Antibody Fv variants against SufE

The target is the bacterial cysteine desulfuration protein SufE.

Target sequence: MQTLEEKKTELTAKLKQIPNKDERLKFIIEQGKAMPPMADKFKIDQFLVKGCISKAWLFPQLKDGRILFHADSEAMIVKGIIAILLQVYSEATPEEVLQEDGSFLADVGVTEHLSMNRRNGLANVLKMIQAYATAFKAQS

Starting design, numbered sequentially along each chain: VH: QVQLQESGPGLVKPSETLSLTCTVSGFTDPKALEHWVRQAPGKGLEWLGVIIPNDVTIYNTPFTSRLTISVDTSKNQFSLKLSSVTAADTAVYYCARLGKGLRWHWGQGTLVTVSS VL: EIVLTQSPDFQSVTPKEKVTITCRASQSVSSHLHWYQQKPDQSPKLLIKHASTLLSGIPSRFSGSGSGTDFTLTINSLEAEDAATYYCQQNNSLLWTFGQGTKLEIK

The two are predicted to dock like this:
């Protein structure tokens, strides 16, 4: 099982090989298309990410000591960015999640595709990931 | 030492909102998790929900449309509101705080009766 | 939702005897299963965390075992003060559930 840091390193390397902004946007969209849709029963207000113009949901469960994150969004670019986040954060221990602030997204140019309002939405996704990991860690 | 005390009306009419406050005294941990649990007379424990850092709430599925848990850090209080109550909501209500190392602090519980 | 089913619902026990209470989960909770004691008119008290870890101050006659779906709480030599209702509780998800409870009485 790869660690969060190993997954981040691999994803960062892949994203840095993308030659321009247009191809990076295509990659982001393809990641969203590949993410399984969330079951409608979990698309409820308590899993809604606050502050997103487009609706996005984030739901966690604990599987063998690691957090499995599920997500969906009505907006393709939002879904793509969340899919990229979950390639790093999902199936990681609560401790690993809490040590990662998500700054790597800017380092690989993903945040260049976001308006100011959508960067605020991304910050709220990261806060929600951190809150869920805090809760699972407190329960350990 | 941390102590929790529930307060609120002991009698609530059907269809109204049950409202309780838990006051926390002693040392407080800002990363603690604030829970509500209830127990109907002669029945088992039922978890209602939690509020965690950054005011993220998670509610037990049957209560998602009726339950609001909130925190007022300036008063060291967290609260429960349960709307549209029926006799089935009659229970002892406990507030509880989960701190570092799975250290629980429980209130003594308060009976709320839903009756005309 | 993860349903926890305890057995038995009720047991009347002679002091000094060994008591076994079981908890079965509807799906694996790994070791994220905890045991609580509740005496009449009191709030619950955590006895055992993570299936088998005894909390500080809890008598050594209490022990827990199991993982996955099948868990056991054991009281090796029952004392009169152990008369209480016992609950298992899982936090494998953030949607916590309790077992229905097992009431122990002393003969």
């Amino acid at each position: 099982m790869q660690t969060l840091e190993e997954k981040k390193t691999e994803l960062t390397a892949k994203l840095k090989q993308i030659p321009n902004k247009d191809e990076r946007l295509k990659f982001i969209i393809e990641q969203g298309k590949a993410m399984p849709p969330m079951a409608d029963k979990f698309k409820i207000d308590q899993f809604l990410v606050k502050g997103c113009i487009s609706k996005a949901w984030l739901f966690p469960q604990l599987k063998d000591g690691r957090i499995l994150f599920h997500a969906d969004s009505e907006a393709m670019i939002v879904k793509g960015i969340i899919a990229i986040l979950l390639q790093v954060y999902s199936e990681a221990t609560p401790e690993e999640v809490l040590q990662e602030d998500g700054s790597f997204l800017a380092d690989v140019g993903v945040t260049e595709h976001l308006s100011m309002n959508r960067r605020n939405g991304l910050a709220n996704v990261l806060k929600m990931i951190q809150a869920y990991a805090t809760a699972f860690k407190a329960q350990s | 030492q941390v102590q929790l005390q529930e307060s609120g009306p002991g009698l609530v009419k059907p269809s109204e909102t049950l409202s309780l406050t838990c006051t926390v005294s002693g040392f407080t941990d800002p990363k603690a998790l604030e829970h509500w649990v209830r127990q109907a007379p002669g029945k088992g424990l039922e978890w209602l929900g939690v509020i965690i850092p950054n005011d993220v709430t998670i509610y037990n599925t049957p209560f998602t449309s009726r339950l609001t848990i909130s925190v007022d850090t300036s008063k060291n209080q967290f609260s429960l509101k349960l709307s549209s109550v029926t006799a089935a909501d009659t229970a002892v209500y406990y507030c509880a705080r989960l701190g570092k190392g799975l250290r629980w602090h429980w209130g003594q519980g308060t009976l709320v009766t839903v009756s005309s | 939702e993860i349903v926890l089913t305890q057995s038995p619902d009720f047991q009347s026990v002679t002091p000094k005897e060994k008591v076994t209470i079981t908890c079965r989960a509807s799906q694996s909770v790994s070791s994220h299963l905890h045991w609580y004691q509740q005496k009449p008119d009191q709030s619950p008290k955590l006895l055992i965390k993570h299936a088998s870890t005894l909390l500080s101050g809890i008598p050594s006659r209490f022990s827990g075992s199991g993982s996955g779906t099948d868990f056991t709480l054991t009281i090796n030599s029952l004392e009169a003060e152990d008369a209480a209702t016992y609950y298992c509780q899982q936090n494998n998800s953030l949607l916590w559930t309790f077992g229905q409870g097992t009431k122990l009485e002393i003969k």

All structures and changes in binding described here are computed predictions, not measurements.

1. How does light L94Y, in CDR-L3, compare with the starting design? Result: The mutant ranks far worse. Light Leu94 nestles against Tyr132, Ala135 and Phe136 on a target helix, whereas with tyrosine the antibody cannot be placed reliably on the target. A likely reason is that this hydrophobic patch suits leucine but cannot accommodate a longer, rigid side chain with a polar tip. The starting design remains the best so far.

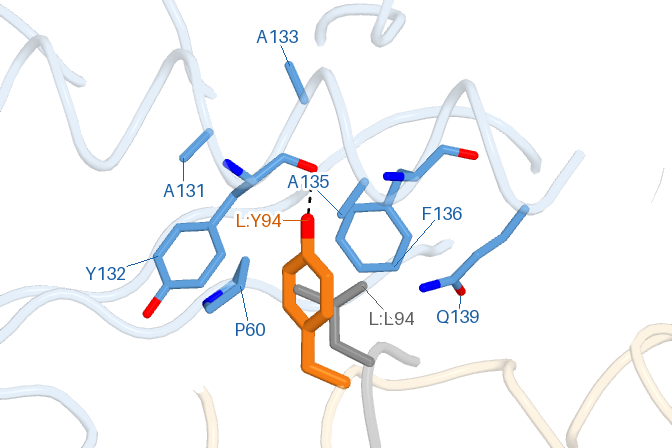
Light L94Y near target Tyr132, Ala135 and Phe136, with the old side chain in gray, the new one in orange and target residues in blue. Here and below, any dashes link polar atoms that lie close in one sampled model; the text goes by what most predictions agree on, which may be fewer bonds.

2. What happens when light H32N, in CDR-L1, is paired with light W96L, in CDR-L3? Result: Predicted affinity is essentially unchanged. Light His32 rests against target Leu62, and light Trp96 both lies against and hydrogen-bonds to target Gln139. Their smaller replacements only graze the same partners. The original contacts therefore seem dispensable, at least in this combination, although opposing effects could be cancelling out. The mutant is not carried forward.

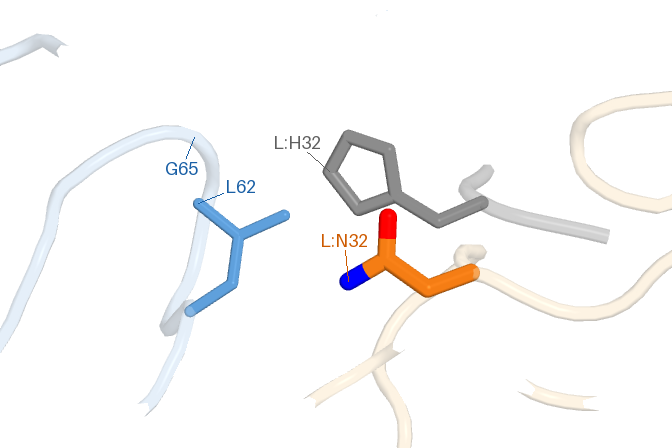
Light H32N beside target Leu62 and Gly65.

3. How does light W96L fare alongside heavy L102F, in CDR-H3? Result: This mutant outperforms the starting design in silico. Heavy Phe102 lies against target Gln139, as the leucine does, while light Leu96 again gives up the tryptophan's hydrogen bond and most of its contact with that glutamine. An aromatic ring may offer the glutamine a broader surface as bulk is removed on the light-chain side, but neither substitution is tested alone, so the gain belongs to the pair. Both enter the best design so far.

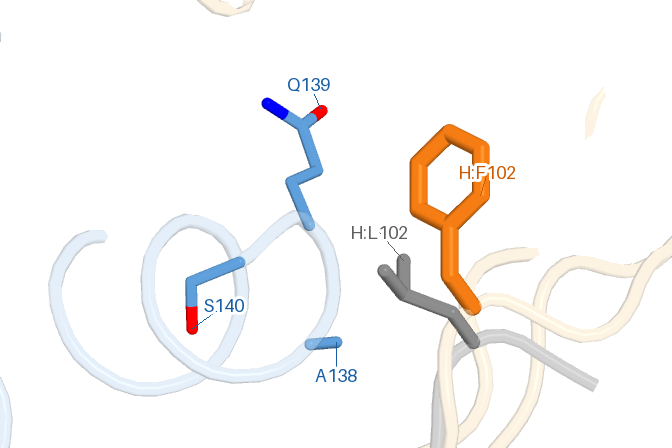
Heavy L102F with target Ala138, Gln139 and Ser140.

4. What does light S93R, in CDR-L3, do? Result: Predicted affinity falls sharply. Light Ser93 only brushes target Phe136 and Gln139, yet the arginine mutant has no dependable modelled arrangement on the target. Its long, charged side chain may be hard to fit or keep solvated so near the phenylalanine, which suggests that a position with little contact need not have room to spare. Serine stays.

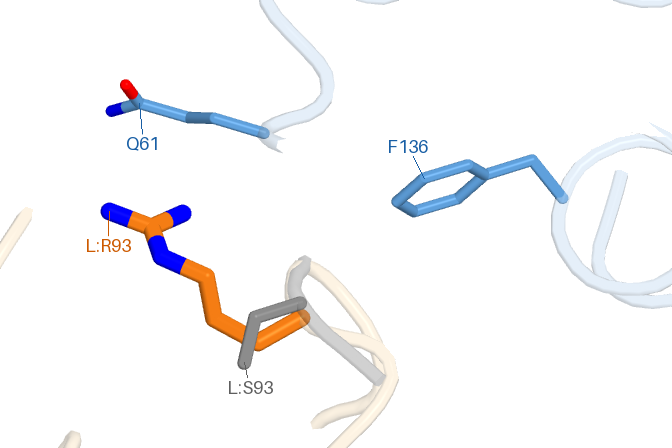
Light S93R near target Gln61 and Phe136.

5. Where does heavy L33K, in CDR-H1, rank against the best design so far? Result: It ranks far worse. Heavy Leu33 covers target Ala135, Ala138 and Gln139, and with lysine there the predicted complex becomes too uncertain for contacts to be read. The alanines present methyl groups that suit leucine and offer nothing to balance a charge, so the cost of burying lysine is a plausible cause. Leucine is retained.

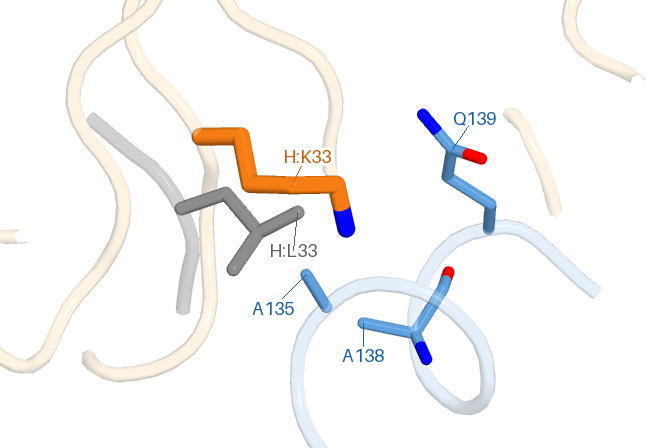
Heavy L33K with target Ala135, Ala138 and Gln139.

6. What is the effect of heavy L98F, in CDR-H3? Result: The ranking hardly moves. Heavy Leu98 touches target Gln139, and phenylalanine keeps that contact while also reaching target Ala138. There appears to be space for a ring at this end of the helix, but the added contact brings no evident benefit. The substitution is not kept.

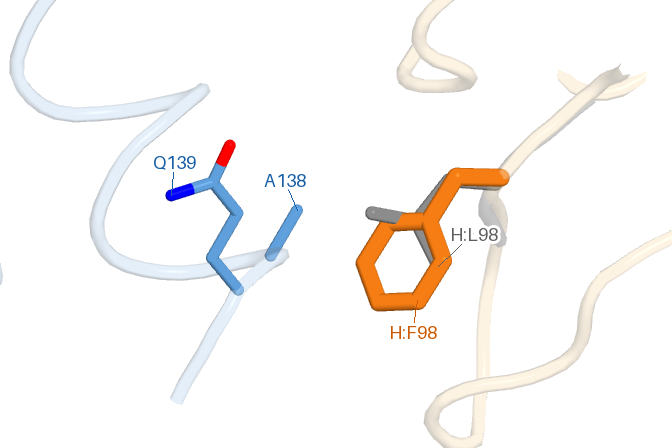
Heavy L98F beside target Ala138 and Gln139.

7. How do the adjacent CDR-H2 substitutions heavy I52L and P53V perform together? Result: The mutant is predicted to bind more tightly. Heavy Leu52 meets the same target residues as the isoleucine: Ala131, Tyr132 and Ala135. Heavy Val53 keeps the proline's contact with target Thr134 and adds Ala131. Elsewhere, heavy Asn54 comes to rest against target Lys127, and light His50 gains a hydrogen bond to the backbone of target Gln139. Removing the proline's constraint and changing the branching next door may let the loop settle better along the helix, though the contributions cannot be separated. Both substitutions are carried forward.

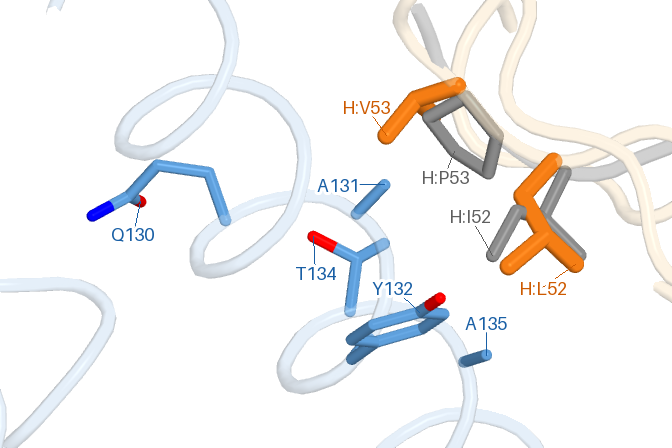
Heavy I52L and P53V with target Ala131, Tyr132, Thr134 and Ala135.

8. What follows from heavy I58L, also in CDR-H2? Result: Predicted affinity rises. Heavy Ile58 leans on target Tyr132, whereas leucine in its place engages target Phe47. The two side chains are equal in size and similarly hydrophobic, so the gain probably comes from shape, with leucine's more distant branch point better placed to meet the phenylalanine ring. This mutant becomes the best design so far.

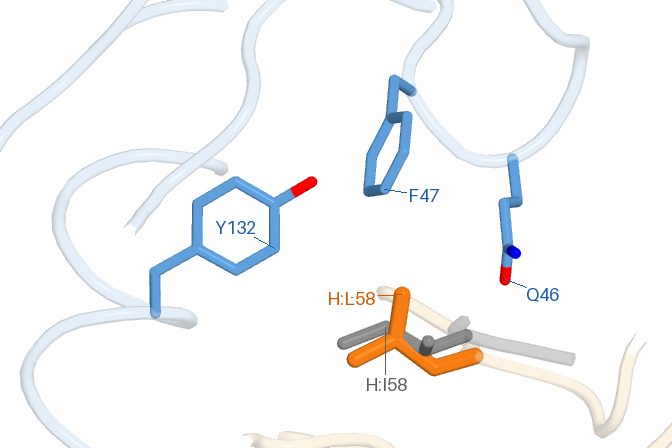
Heavy I58L among target Gln46, Phe47 and Tyr132.

9. What happens when heavy N54E is combined with light L94R? Result: The pair underperforms in silico by a wide margin. In the best design so far, heavy Asn54 touches target Lys127 and hydrogen-bonds to its backbone, while light Leu94 sits against target Tyr132, Ala135 and Phe136. The mutant yields no trustworthy complex. Arginine probably suits that hydrophobic patch poorly, as tyrosine seems to in mutant 1, and glutamate lacks asparagine's ability to donate a side-chain hydrogen bond. Either substitution or both could be responsible, and neither is kept.

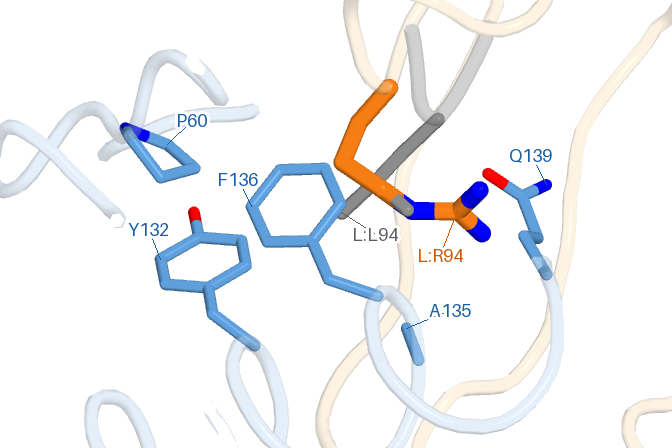
Light L94R near target Pro60, Tyr132, Ala135 and Phe136.

10. How does heavy T57S, in CDR-H2, affect the ranking? Result: The mutant is about level with the best design so far. Threonine and serine alike make only glancing contact with target Gln46, so the methyl group that distinguishes them seems to matter little. Threonine remains.

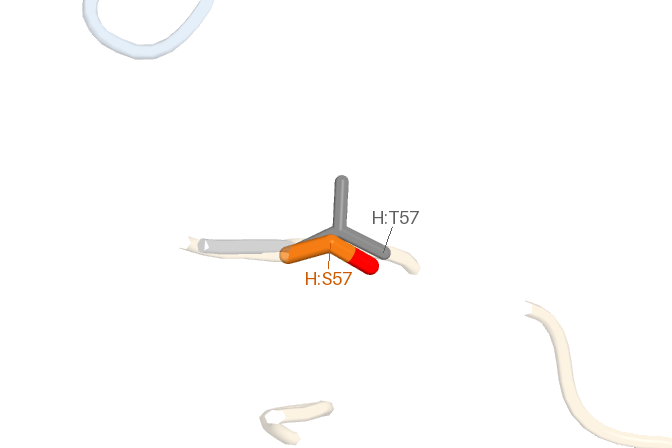
Heavy T57S, with no target residue close enough to be drawn.

11. What does heavy N54T do on its own? Result: The mutant is predicted to bind much more weakly. Heavy Asn54 lies against target Lys127 and hydrogen-bonds to its backbone, but threonine makes no consistent contact with the target. Its neighbours also suffer, as heavy Val53 loses target Thr134 and heavy Val56 loses target Met128. The asparagine amide may anchor this part of CDR-H2 in a way that the shorter, branched threonine cannot, an explanation that could also apply to the glutamate in mutant 9. Asparagine stays.

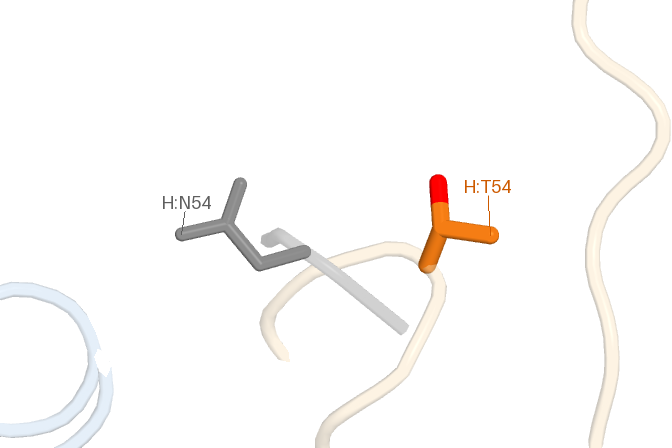
Heavy N54T, with the old binder laid onto the new pose and no target residue close enough to be drawn.

12. How do heavy L58Q and Y59L fare as a pair? Result: Predicted affinity falls steeply. Heavy Gln58 preserves the leucine's contact with target Phe47 and adds a hydrogen bond to target Tyr132. Heavy Leu59, like the tyrosine, hydrogen-bonds through its backbone to target Gln46. These contacts do not explain the loss. Placing a polar amide between aromatic rings may be costly, or heavy Tyr59 may support the loop's shape. Neither substitution is carried forward.

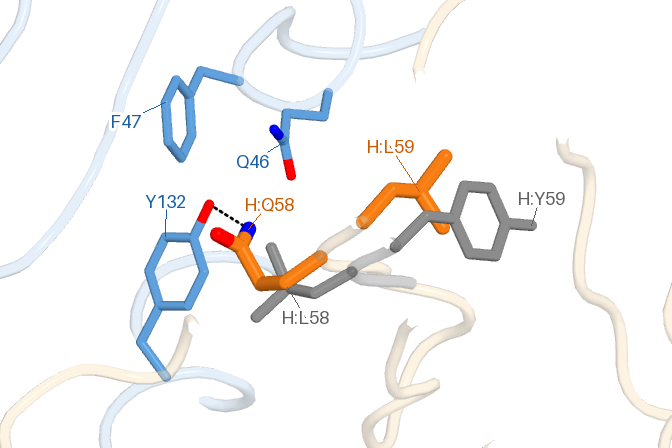
Heavy L58Q and Y59L with target Gln46, Phe47 and Tyr132.

13. Where does the combination of heavy T57S and L98Y rank? Result: It ranks about the same as the best design so far. Heavy position 57 still only skims target Gln46. Where heavy Leu98 touches target Gln139, tyrosine lies against both Ala138 and Gln139 and hydrogen-bonds to their backbones. Light Asn92 also gains a hydrogen bond to the backbone of target Leu62. The new bonds may merely repay the cost of displacing water, and as in mutant 6, a ring at heavy position 98 brings no clear advantage. Both substitutions are set aside.

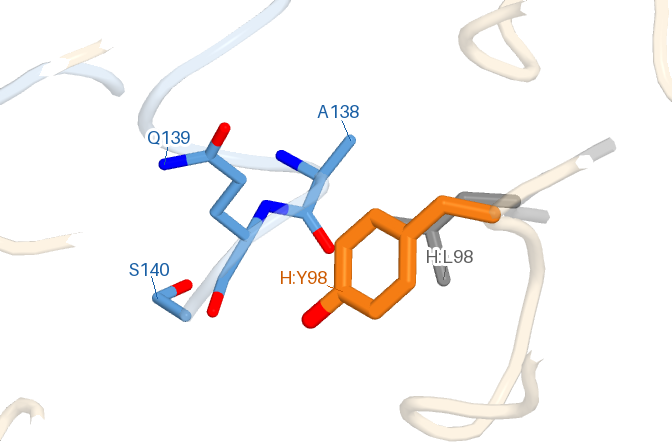
Heavy L98Y beside target Ala138, Gln139 and Ser140.

14. What is the effect of light N91S, in CDR-L3? Result: The mutant ranks better than the best design so far. Asparagine and serine both sit against target Gln139 and hydrogen-bond to it through their own backbone, so the contacts leave the gain unexplained. The smaller side chain may ease crowding around the glutamine. The substitution is kept.

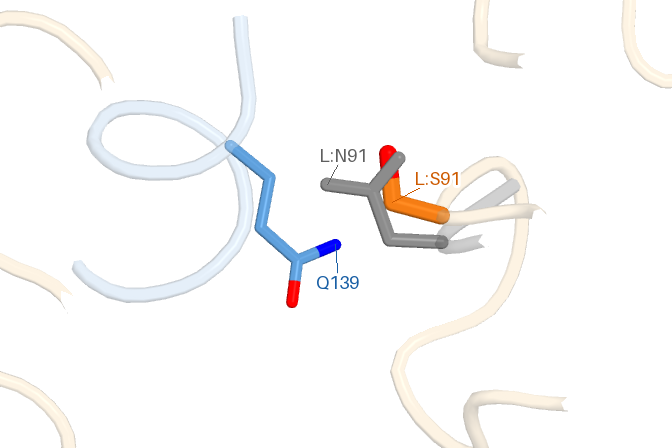
Light N91S next to target Gln139.

The best design overall is mutant 14, which carries heavy I52L, P53V, I58L and L102F with light N91S and W96L. It ranks far better than the starting design, and its interface is predicted with confidence.

Final design: VH: QVQLQESGPGLVKPSETLSLTCTVSGFTDPKALEHWVRQAPGKGLEWLGVILVNDVTLYNTPFTSRLTISVDTSKNQFSLKLSSVTAADTAVYYCARLGKGFRWHWGQGTLVTVSS VL: EIVLTQSPDFQSVTPKEKVTITCRASQSVSSHLHWYQQKPDQSPKLLIKHASTLLSGIPSRFSGSGSGTDFTLTINSLEAEDAATYYCQQSNSLLLTFGQGTKLEIK

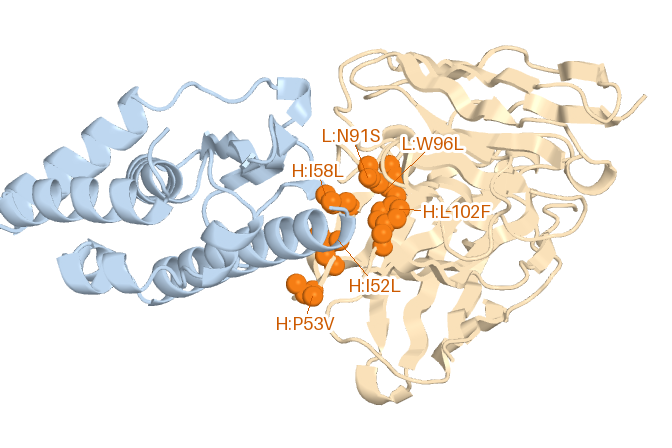
The whole final complex, with the target in pale blue, the binder in pale orange and the side chains that differ from the start as orange spheres.

Against SufE, the predictions favor aliphatic side chains along the target helix from Met128 to Ala138. Light Leu94 covers target Tyr132, Ala135 and Phe136, heavy Leu33 covers Ala135 and Ala138, and heavy Leu52, Val53 and Val56 gather around Ala131. At heavy position 58, leucine is preferred to isoleucine and touches both target Phe47 and Tyr132 in the final design. Polar contacts border this patch: heavy Asn54 bonds to the backbone of target Lys127, and the backbone of heavy Tyr59 bonds to target Gln46.

Around target Gln139, the predictions favor a small serine at light position 91, along with heavy Phe102 paired with light Leu96. Heavy position 98 accepts leucine or an aromatic ring, and heavy position 57 accepts threonine or serine. They weigh against tyrosine at light 94, arginine at light 93, lysine at heavy 33 and threonine at heavy 54, as well as heavy Glu54 with light Arg94 and heavy Gln58 with heavy Leu59. Overall, they favor keeping heavy Asn54 and refining the shape of the hydrophobic surface over adding charge or extra hydrogen bonds.